The starting design is an antibody Fv that sits against a ribonuclease P protein component from an unclassified Oleiphilus. All structures and binding outcomes here are computed, not measured.

Target sequence: MTETSDKTFPKSIRLLNAKDYSEVFSSVDIKISTQFFLCLARKRHDTNPRLGIIVAKKNVRLAVNRNRVKRLLRESFRHHKQDIPSYDIVLLAKHSSNQAEAEKISKELQYVWRKLKQKAKS

Starting design: VH: QVQLQQPGAELVQPGTSVRLSCKASGYGLTVDVTHWVKQRPGQGLEWIGEINLKNDKTNYNEKFKTKATLTVDKSSSTAYMQLSSLTSEDSAVYYCTRPEILVYSFAYWGQGTLVTVSA VL: DIQMTQSPASLSASVGETVTITCRASGNVDIIVAWYQQKQGKSPQLLVYNADDLLDGVPSRFSGSESGTQYSLKINSLQPEDFGSYYCQHDYNNIYTFGSGTKLELK

The predicted pose of the binder on its target:
């Protein structure tokens, strides 16, 4: 399960270091706030989106829950990347995502991708 | 830890301009954007605008677009706000503030500069 | 434009009481909400971000919540250092607006 997530989330579609994250935070073009996540996005000049994930221990205390949230995020991004516009995207998990049902997380992530596409056109 | 240093006070005359400084120092994960906030005596907080310290992009509250001009000296990590055509309405404390990366809200605040416009 | 209506404007309470301060947004849109404390003569200090996430170092007696367009800051068992002014703030489309403030005073 974790091996499959790592194999399907290559470096070309993810933020790799603190500099990548900092560049998003310093130049946010789109912000989307939901019950479980804060989405910050910066427009790219490339053809594909990239994803960075932040699941802080202070917000999601148990490691098993942090790993579950990360896996759900990676899976959702991979499945929807054809519809995600070319942005560098940071997703921060809120405290409310701790122990949230997987189905609710997945539905909310679909909303995030749809909203991002909508806001990218304006 | 990131610290934002501002001058304590400025006494200025009506009709003149003043330039306020905000120097960032220390280590930490901060966003490279400086925001400015006005607080008149006994009043609430009012956002003026922001400037990106790397690319000089600005974003202003429309109310302040002709009153305030934001600039940056990238080599010294110092943001500036110039207030023009000063009136008594401009007498206030002016704060600079910066978001923290992981929090993405105004986590770091300067001590504020008290601007007094006196006849 | 999104307006935030903060209430109450002032509040008197005793040490040990529990108080709630609210902000209501004028529309049901994607907004990012934070709460700040300002003690007299001092800079504002961030307490809560993303509506309900507590900043490290803030006492656990503080909590934020969100229900529809209403955002609340609750302070359980007030301490002497909690008296001061409180502001909500929203970020909508990179426009930042502070609530009018709540002055929390010792009864």
């Amino acid at each position: 399960m974790t091996e499959t997530s790592d194999k399907t989330f290559p470096k070309s579609i993810r933020l790799l270091n603190a500099k990548d994250y900092s560049e998003v935070f310093s130049s946010v073009d789109i912000k989307i706030s939901t019950q479980f996540f804060l989405c910050l996005a910066r427009k790219r000049h490339d053809t594909n989106p990239r994803l960075g994930i932040i699941v802080a221990k202070k917000n999601v205390r148990l490691a098993v829950n942090r790993n579950r949230v990360k896996r759900l995020l990676r899976e959702s991004f991979r499945h929807h990347k054809q519809d995600i516009p070319s942005y560098d995207i940071v997703l921060l998990a809120k405290h409310s995502s701790n122990q949230a049902e997987a189905e609710k997380i997945s539905k909310e992530l679909q909303y995030v991708w749809r909203k991002l596409k909508q806001k990218a056109k304006s | 830890q990131v610290q934002l240093q501002q001058p304590g006070a400025e006494l200025v005359q009506p009709g003149t301009s003043v330039r306020l400084s905000c120097k960032a120092s220390g280590y930490g994960l901060t966003v490279d954007v400086t925001h400015w906030v006005k607080q008149r005596p006994g009043q609430g907080l009012e956002w003026i605008g922001e400037i990106n310290l790397k690319n000089d992009k600005t974003n202003y509250n429309e109310k302040f677009k002709t009153k305030a001009t934001l600039t940056v000296d990238k080599s010294s990590s110092t943001a500036y706000m110039q207030l023009s055509s000063l009136t008594s309405e401009d007498s206030a404390v002016y704060y600079c503030t910066r978001p923290e990366i992981l929090v993405y809200s105004f986590a770091y605040w300067g001590q504020g500069t008290l601007v007094t416009v006196s006849a | 434009d999104i307006q935030m209506t903060q209430s109450p404007a002032s509040l008197s309470a005793s040490v040990g009481e529990t108080v709630t301060i609210t902000c209501r947004a004028s529309g049901n849109v994607d907004i990012i909400v934070a709460w700040y404390q300002q003690k007299q003569g001092k800079s504002p200090q961030l307490l809560v971000y993303n509506a309900d996430d507590l900043l490290d170092g803030v006492p656990s007696r503080f909590s934020g919540s969100e229900s529809g367009t209403q955002y609340s800051l609750k302070i359980n068992s007030l301490q002497p250092e909690d008296f001061g002014s409180y502001y909500c703030q929203h970020d909508y489309n990179n426009i930042y607006t502070f609530g009018s403030g709540t002055k929390l005073e010792l009864k």

Numbering is sequential along each chain; residues marked VH or VL are the antibody's, and unmarked ones are the target's. VH Val31, Ile101 and Tyr104 gather around Phe25 on a target helix. VL Asp91, Asn94 and Tyr96 meet Lys31 on a strand, while CDR-L2 lies beside Lys94 and His95.

The first mutant combines VH Ile101Phe with VL Asn93Ala. VH Ile101 packs against Ser22 and Phe25, while VL Asn93 only grazes Lys119. The pair makes predicted binding weaker. The phenylalanine keeps both contacts and adds Ala18 and Tyr21, and the alanine has no steady partner. Wider contact is no guarantee of improvement, though either substitution could be responsible.

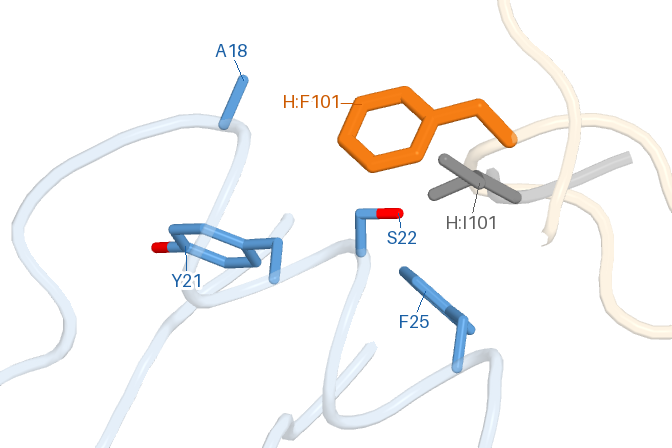
VH Ile101Phe beside target Ala18, Tyr21, Ser22 and Phe25, with the old side chain gray, the new one orange and target residues blue. These views use one predicted model apiece and draw its polar contacts as dashes; the description keeps to bonds found in a majority of the models.

VL Asn94Leu replaces an amide that hydrogen-bonds to Lys31. In the model, it renders the antibody far less sticky toward the target. No reliable pose emerges. Leucine cannot accept a hydrogen bond, so it probably deprives the lysine's charged tip of a partner.

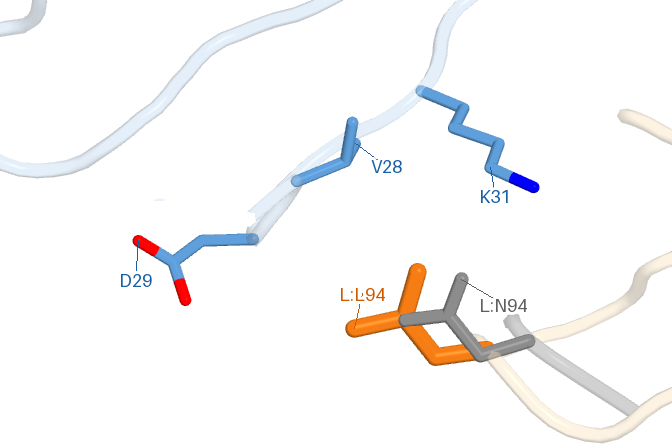
VL Asn94Leu near target Val28, Asp29 and Lys31.

VH Ile101Val and Tyr104Glu come together. The isoleucine rests on Ser22 and Phe25, and the tyrosine on Phe25, Val28, Lys31 and Leu40. Given these substitutions, the mutant is expected to fall far short of the working design. The model cannot place it with confidence. A carboxylate plausibly suits this largely hydrophobic patch poorly, but the shorter valine may also contribute.

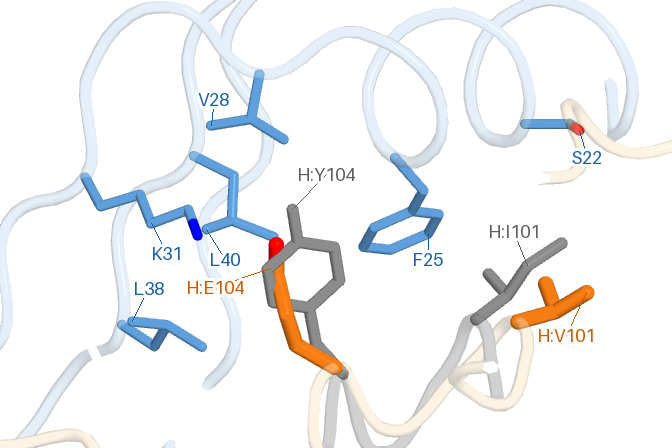
VH Tyr104Glu and Ile101Val laid onto the earlier pose, near target Phe25, Val28, Lys31 and Leu40.

VL Leu55Ala shortens a CDR-L2 side chain with no steady target contact. It makes predicted binding about the same. The alanine also stays clear of the target, and the starting design is kept.

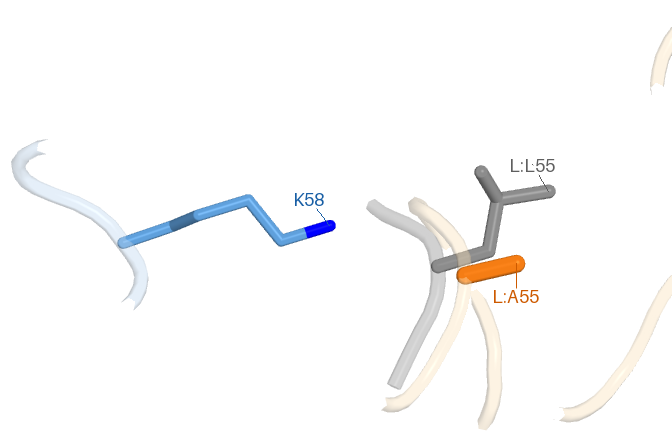
VL Leu55Ala near target Lys58.

The next mutant carries VH Pro99Tyr and Leu102Gly with VL Asp52Lys and Leu54Trp. VH Pro99 has no steady partner and VH Leu102 packs on Ile54, while VL Asp52 and Leu54 brush Ser96 and Lys58, respectively. The set renders the modelled antibody stickier and becomes the working design. None of the new residues does more than graze the target, but VH Tyr104 gains a hydrogen bond to Lys31 and packing on Leu38. A reshaped CDR-H3 may seat that ring better, although no single substitution can take the credit.

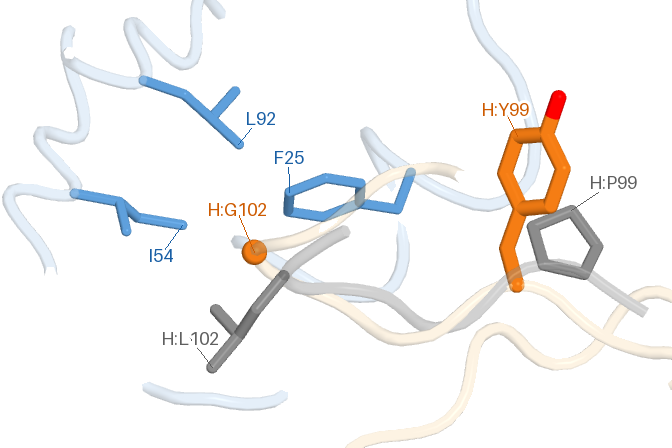
VH Leu102Gly and Pro99Tyr, with target Phe25, Ile54 and Leu92.

VH Tyr104Leu replaces the ring that now touches Phe25, Val28, Leu38 and Leu40 and hydrogen-bonds to Lys31. The mutant is expected to bind far more weakly than the working design. Leucine packs only on Lys31 and Leu38, and the pose shifts, trading contacts elsewhere. Hydrophobicity alone seems insufficient without tyrosine's reach and hydrogen bonding.

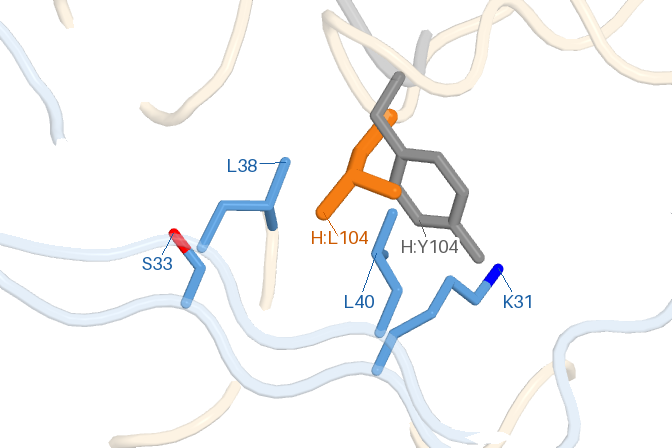
VH Tyr104Leu near target Lys31, Ser33, Leu38 and Leu40, with the earlier antibody laid onto the new pose.

VH Val31Tyr is tried with VL Asp53Asn, Trp54Asp and Asp91Tyr. VH Val31 packs on Phe25 and Ser26. VL Asp53 touches Lys94 and bonds to the His95 backbone, VL Trp54 skims Lys58, and VL Asp91 forms a salt bridge with Lys31. The combination makes predicted binding much weaker. No dependable pose is found. Losing that salt bridge is one plausible cause among several.

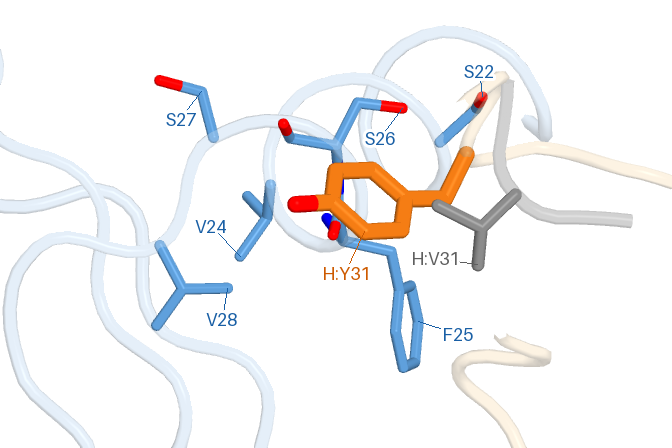
VH Val31Tyr laid onto the earlier pose, near target Ser22, Phe25 and Ser26.

VL Leu55Ala is tried again, now next to VL Trp54, with the leucine still lacking a steady contact. Here it renders the antibody stickier in the model, and it is carried forward. The alanine only brushes Lys58, but the tryptophan now packs on His95. A smaller neighbor may let the bulky ring settle, which would explain why the same substitution was neutral in the starting design.

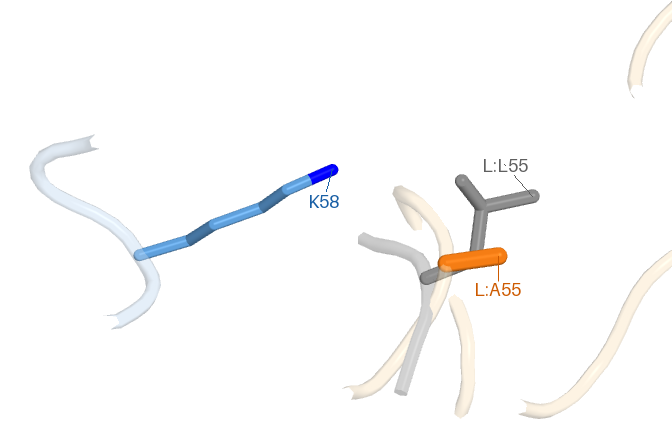
VL Leu55Ala near target Lys58.

VL Ile31Val is paired with VL Lys52Asp, which restores the original aspartate. The isoleucine lightly touches Ser33, and the lysine has no steady partner. Given both, the mutant is expected to surpass the working design, and it takes its place. VL Asp52 packs on His95 and hydrogen-bonds to the backbone of His95 and Ser96. The valine still only grazes Ser33, but neighboring VL Asp30 now packs on target Ile32 and Ser33 and bonds to the latter's backbone. A carboxylate can accept bonds from backbone amides, as lysine's amino group cannot, but either substitution may supply the gain.

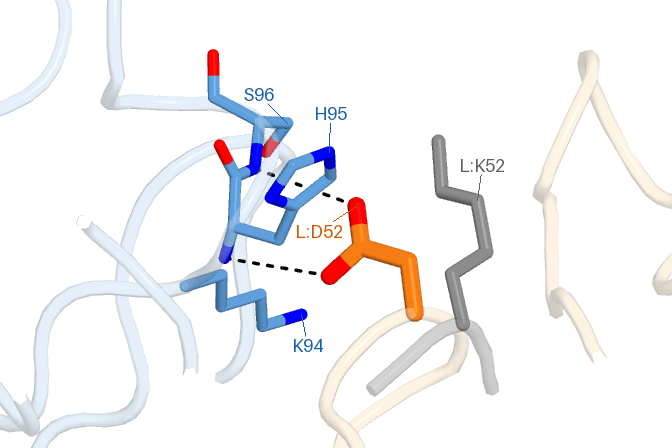
VL Lys52Asp beside target Lys94, His95 and Ser96.

VH Asn52His comes with VL Asp30Gly, Asp56Phe and Asp91Gly. The asparagine bonds to the Ser26 backbone and VL Asp30 to the Ser33 backbone, while VL Asp56 and Asp91 form salt bridges with Lys58 and Lys31, respectively. Together they make predicted binding far weaker. The model settles on no trustworthy pose. Stripping acidic groups from a surface that faces lysines is a likely cause, though the individual effects are unresolved.

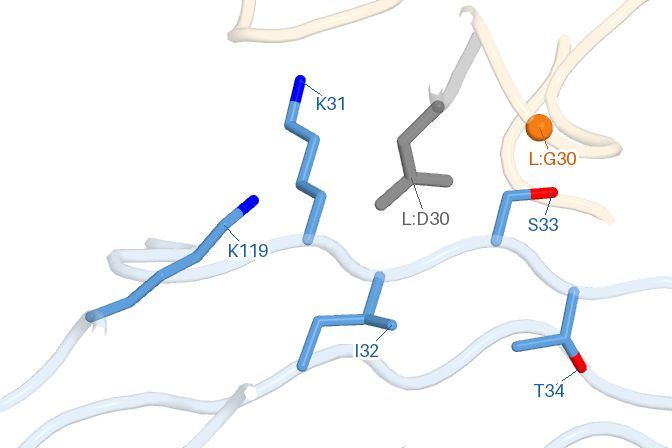
VL Asp30Gly laid onto the earlier pose, near target Lys31, Ile32, Ser33 and Thr34.

VH Val31Tyr is next tested alone, replacing the valine against Phe25 and Ser26. It renders the modelled antibody much less sticky. The tyrosine keeps both contacts and adds a hydrogen bond from its backbone to Ser22, so the contacts do not explain the loss. The site may simply prefer a compact side chain.

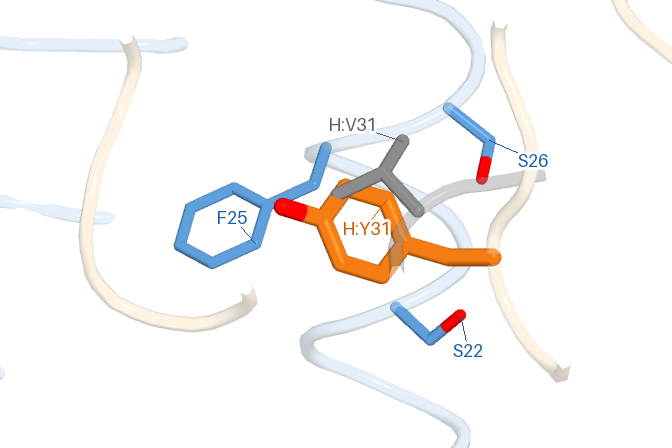
VH Val31Tyr beside target Ser22, Phe25 and Ser26.

VL Tyr49Ile alters a framework residue that initially hydrogen-bonded to Lys58 and now bonds to Asn59. Given this substitution, the mutant is expected to trail the working design by a wide margin. Isoleucine makes no steady contact. VL Asp53 and Trp54 find new bonds to the Lys58–Asn59 loop, but VH Asn52 loses its bond to Ser26 and VH Ile101 its packing on Phe25. The tyrosine may therefore help position the whole Fv.

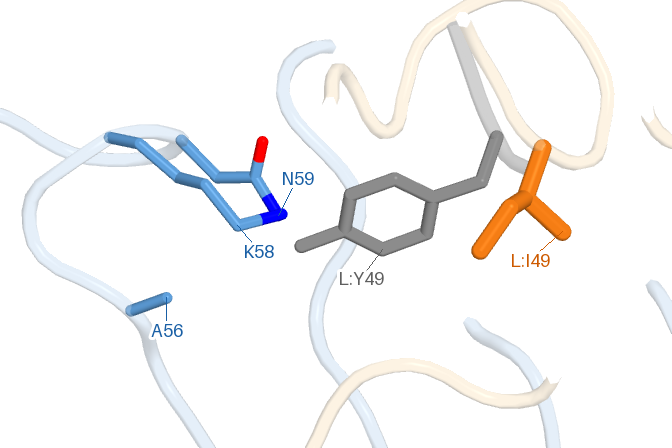
VL Tyr49Ile near target Ala56, Lys58 and Asn59.

VH Tyr104Asn puts a small amide in place of the ring that spans Phe25, Val28, Lys31, Leu38 and Leu40. It makes predicted binding weaker. Asparagine touches only Leu38, and although VL Asn94 gains a bond to the Val28 backbone, VL Asp52 loses its hold on His95. Like leucine, asparagine appears too small to cover the patch.

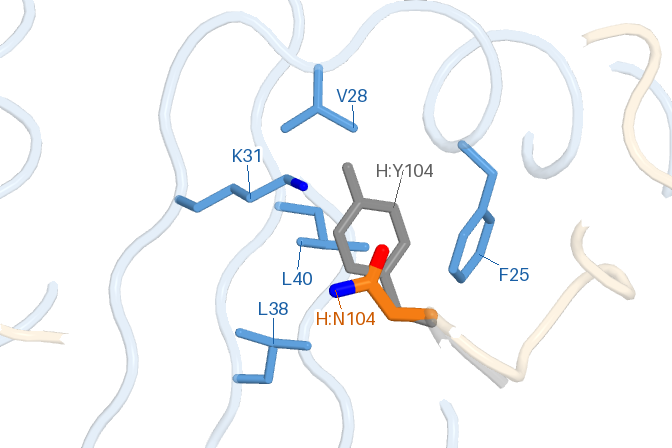
VH Tyr104Asn near target Phe25, Val28, Lys31, Leu38 and Leu40.

VL Trp54Leu reverts a residue that packs on His95 and bonds to Asn59 through its own backbone. It renders the antibody less sticky in the model. Leucine merely skims Lys58, and VL Asp30 loses its packing on target Ile32 and Ser33. The broad indole probably gives His95 a surface that leucine cannot offer.

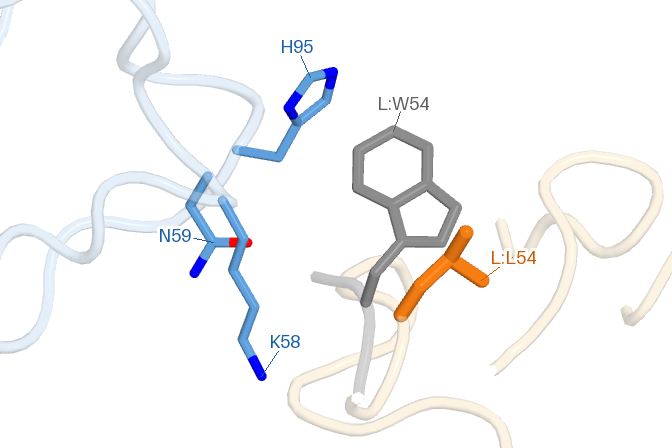
VL Trp54Leu near target Lys58, Asn59 and His95.

The best design overall carries VH Pro99Tyr and Leu102Gly with VL Ile31Val, Leu54Trp and Leu55Ala. It is predicted to bind far better than the start, with a confidently modelled interface.

Final design: VH: QVQLQQPGAELVQPGTSVRLSCKASGYGLTVDVTHWVKQRPGQGLEWIGEINLKNDKTNYNEKFKTKATLTVDKSSSTAYMQLSSLTSEDSAVYYCTRYEIGVYSFAYWGQGTLVTVSA VL: DIQMTQSPASLSASVGETVTITCRASGNVDVIVAWYQQKQGKSPQLLVYNADDWADGVPSRFSGSESGTQYSLKINSLQPEDFGSYYCQHDYNNIYTFGSGTKLELK

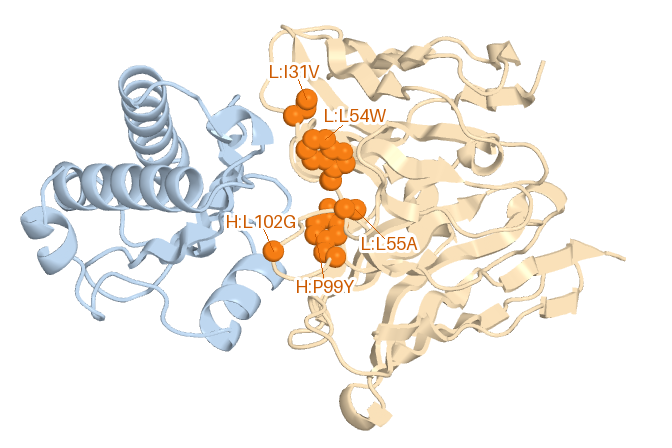
The final complex, with the target pale blue, the antibody pale orange and side chains that differ from the start as orange spheres.

Against this target, the predictions favor a tyrosine at VH 104 that covers Phe25, Val28, Leu38 and Leu40, with compact aliphatic residues at VH 31 and, less certainly, VH 101 beside Phe25. They favor polar partners for Lys31 from VL Asp91, Asn94 and Tyr96, and a tyrosine at VL 49 reaching Asn59. Near His95, they favor tryptophan at VL 54 with a small neighbor at VL 55. Aspartates at VL 30, 52, 53 and 56 meet target backbone or lysines, though none is tested alone. The changes to avoid are shrinking VH Tyr104, putting a bulky ring at VH 31, and making VL Tyr49 or the partners of Lys31 nonpolar.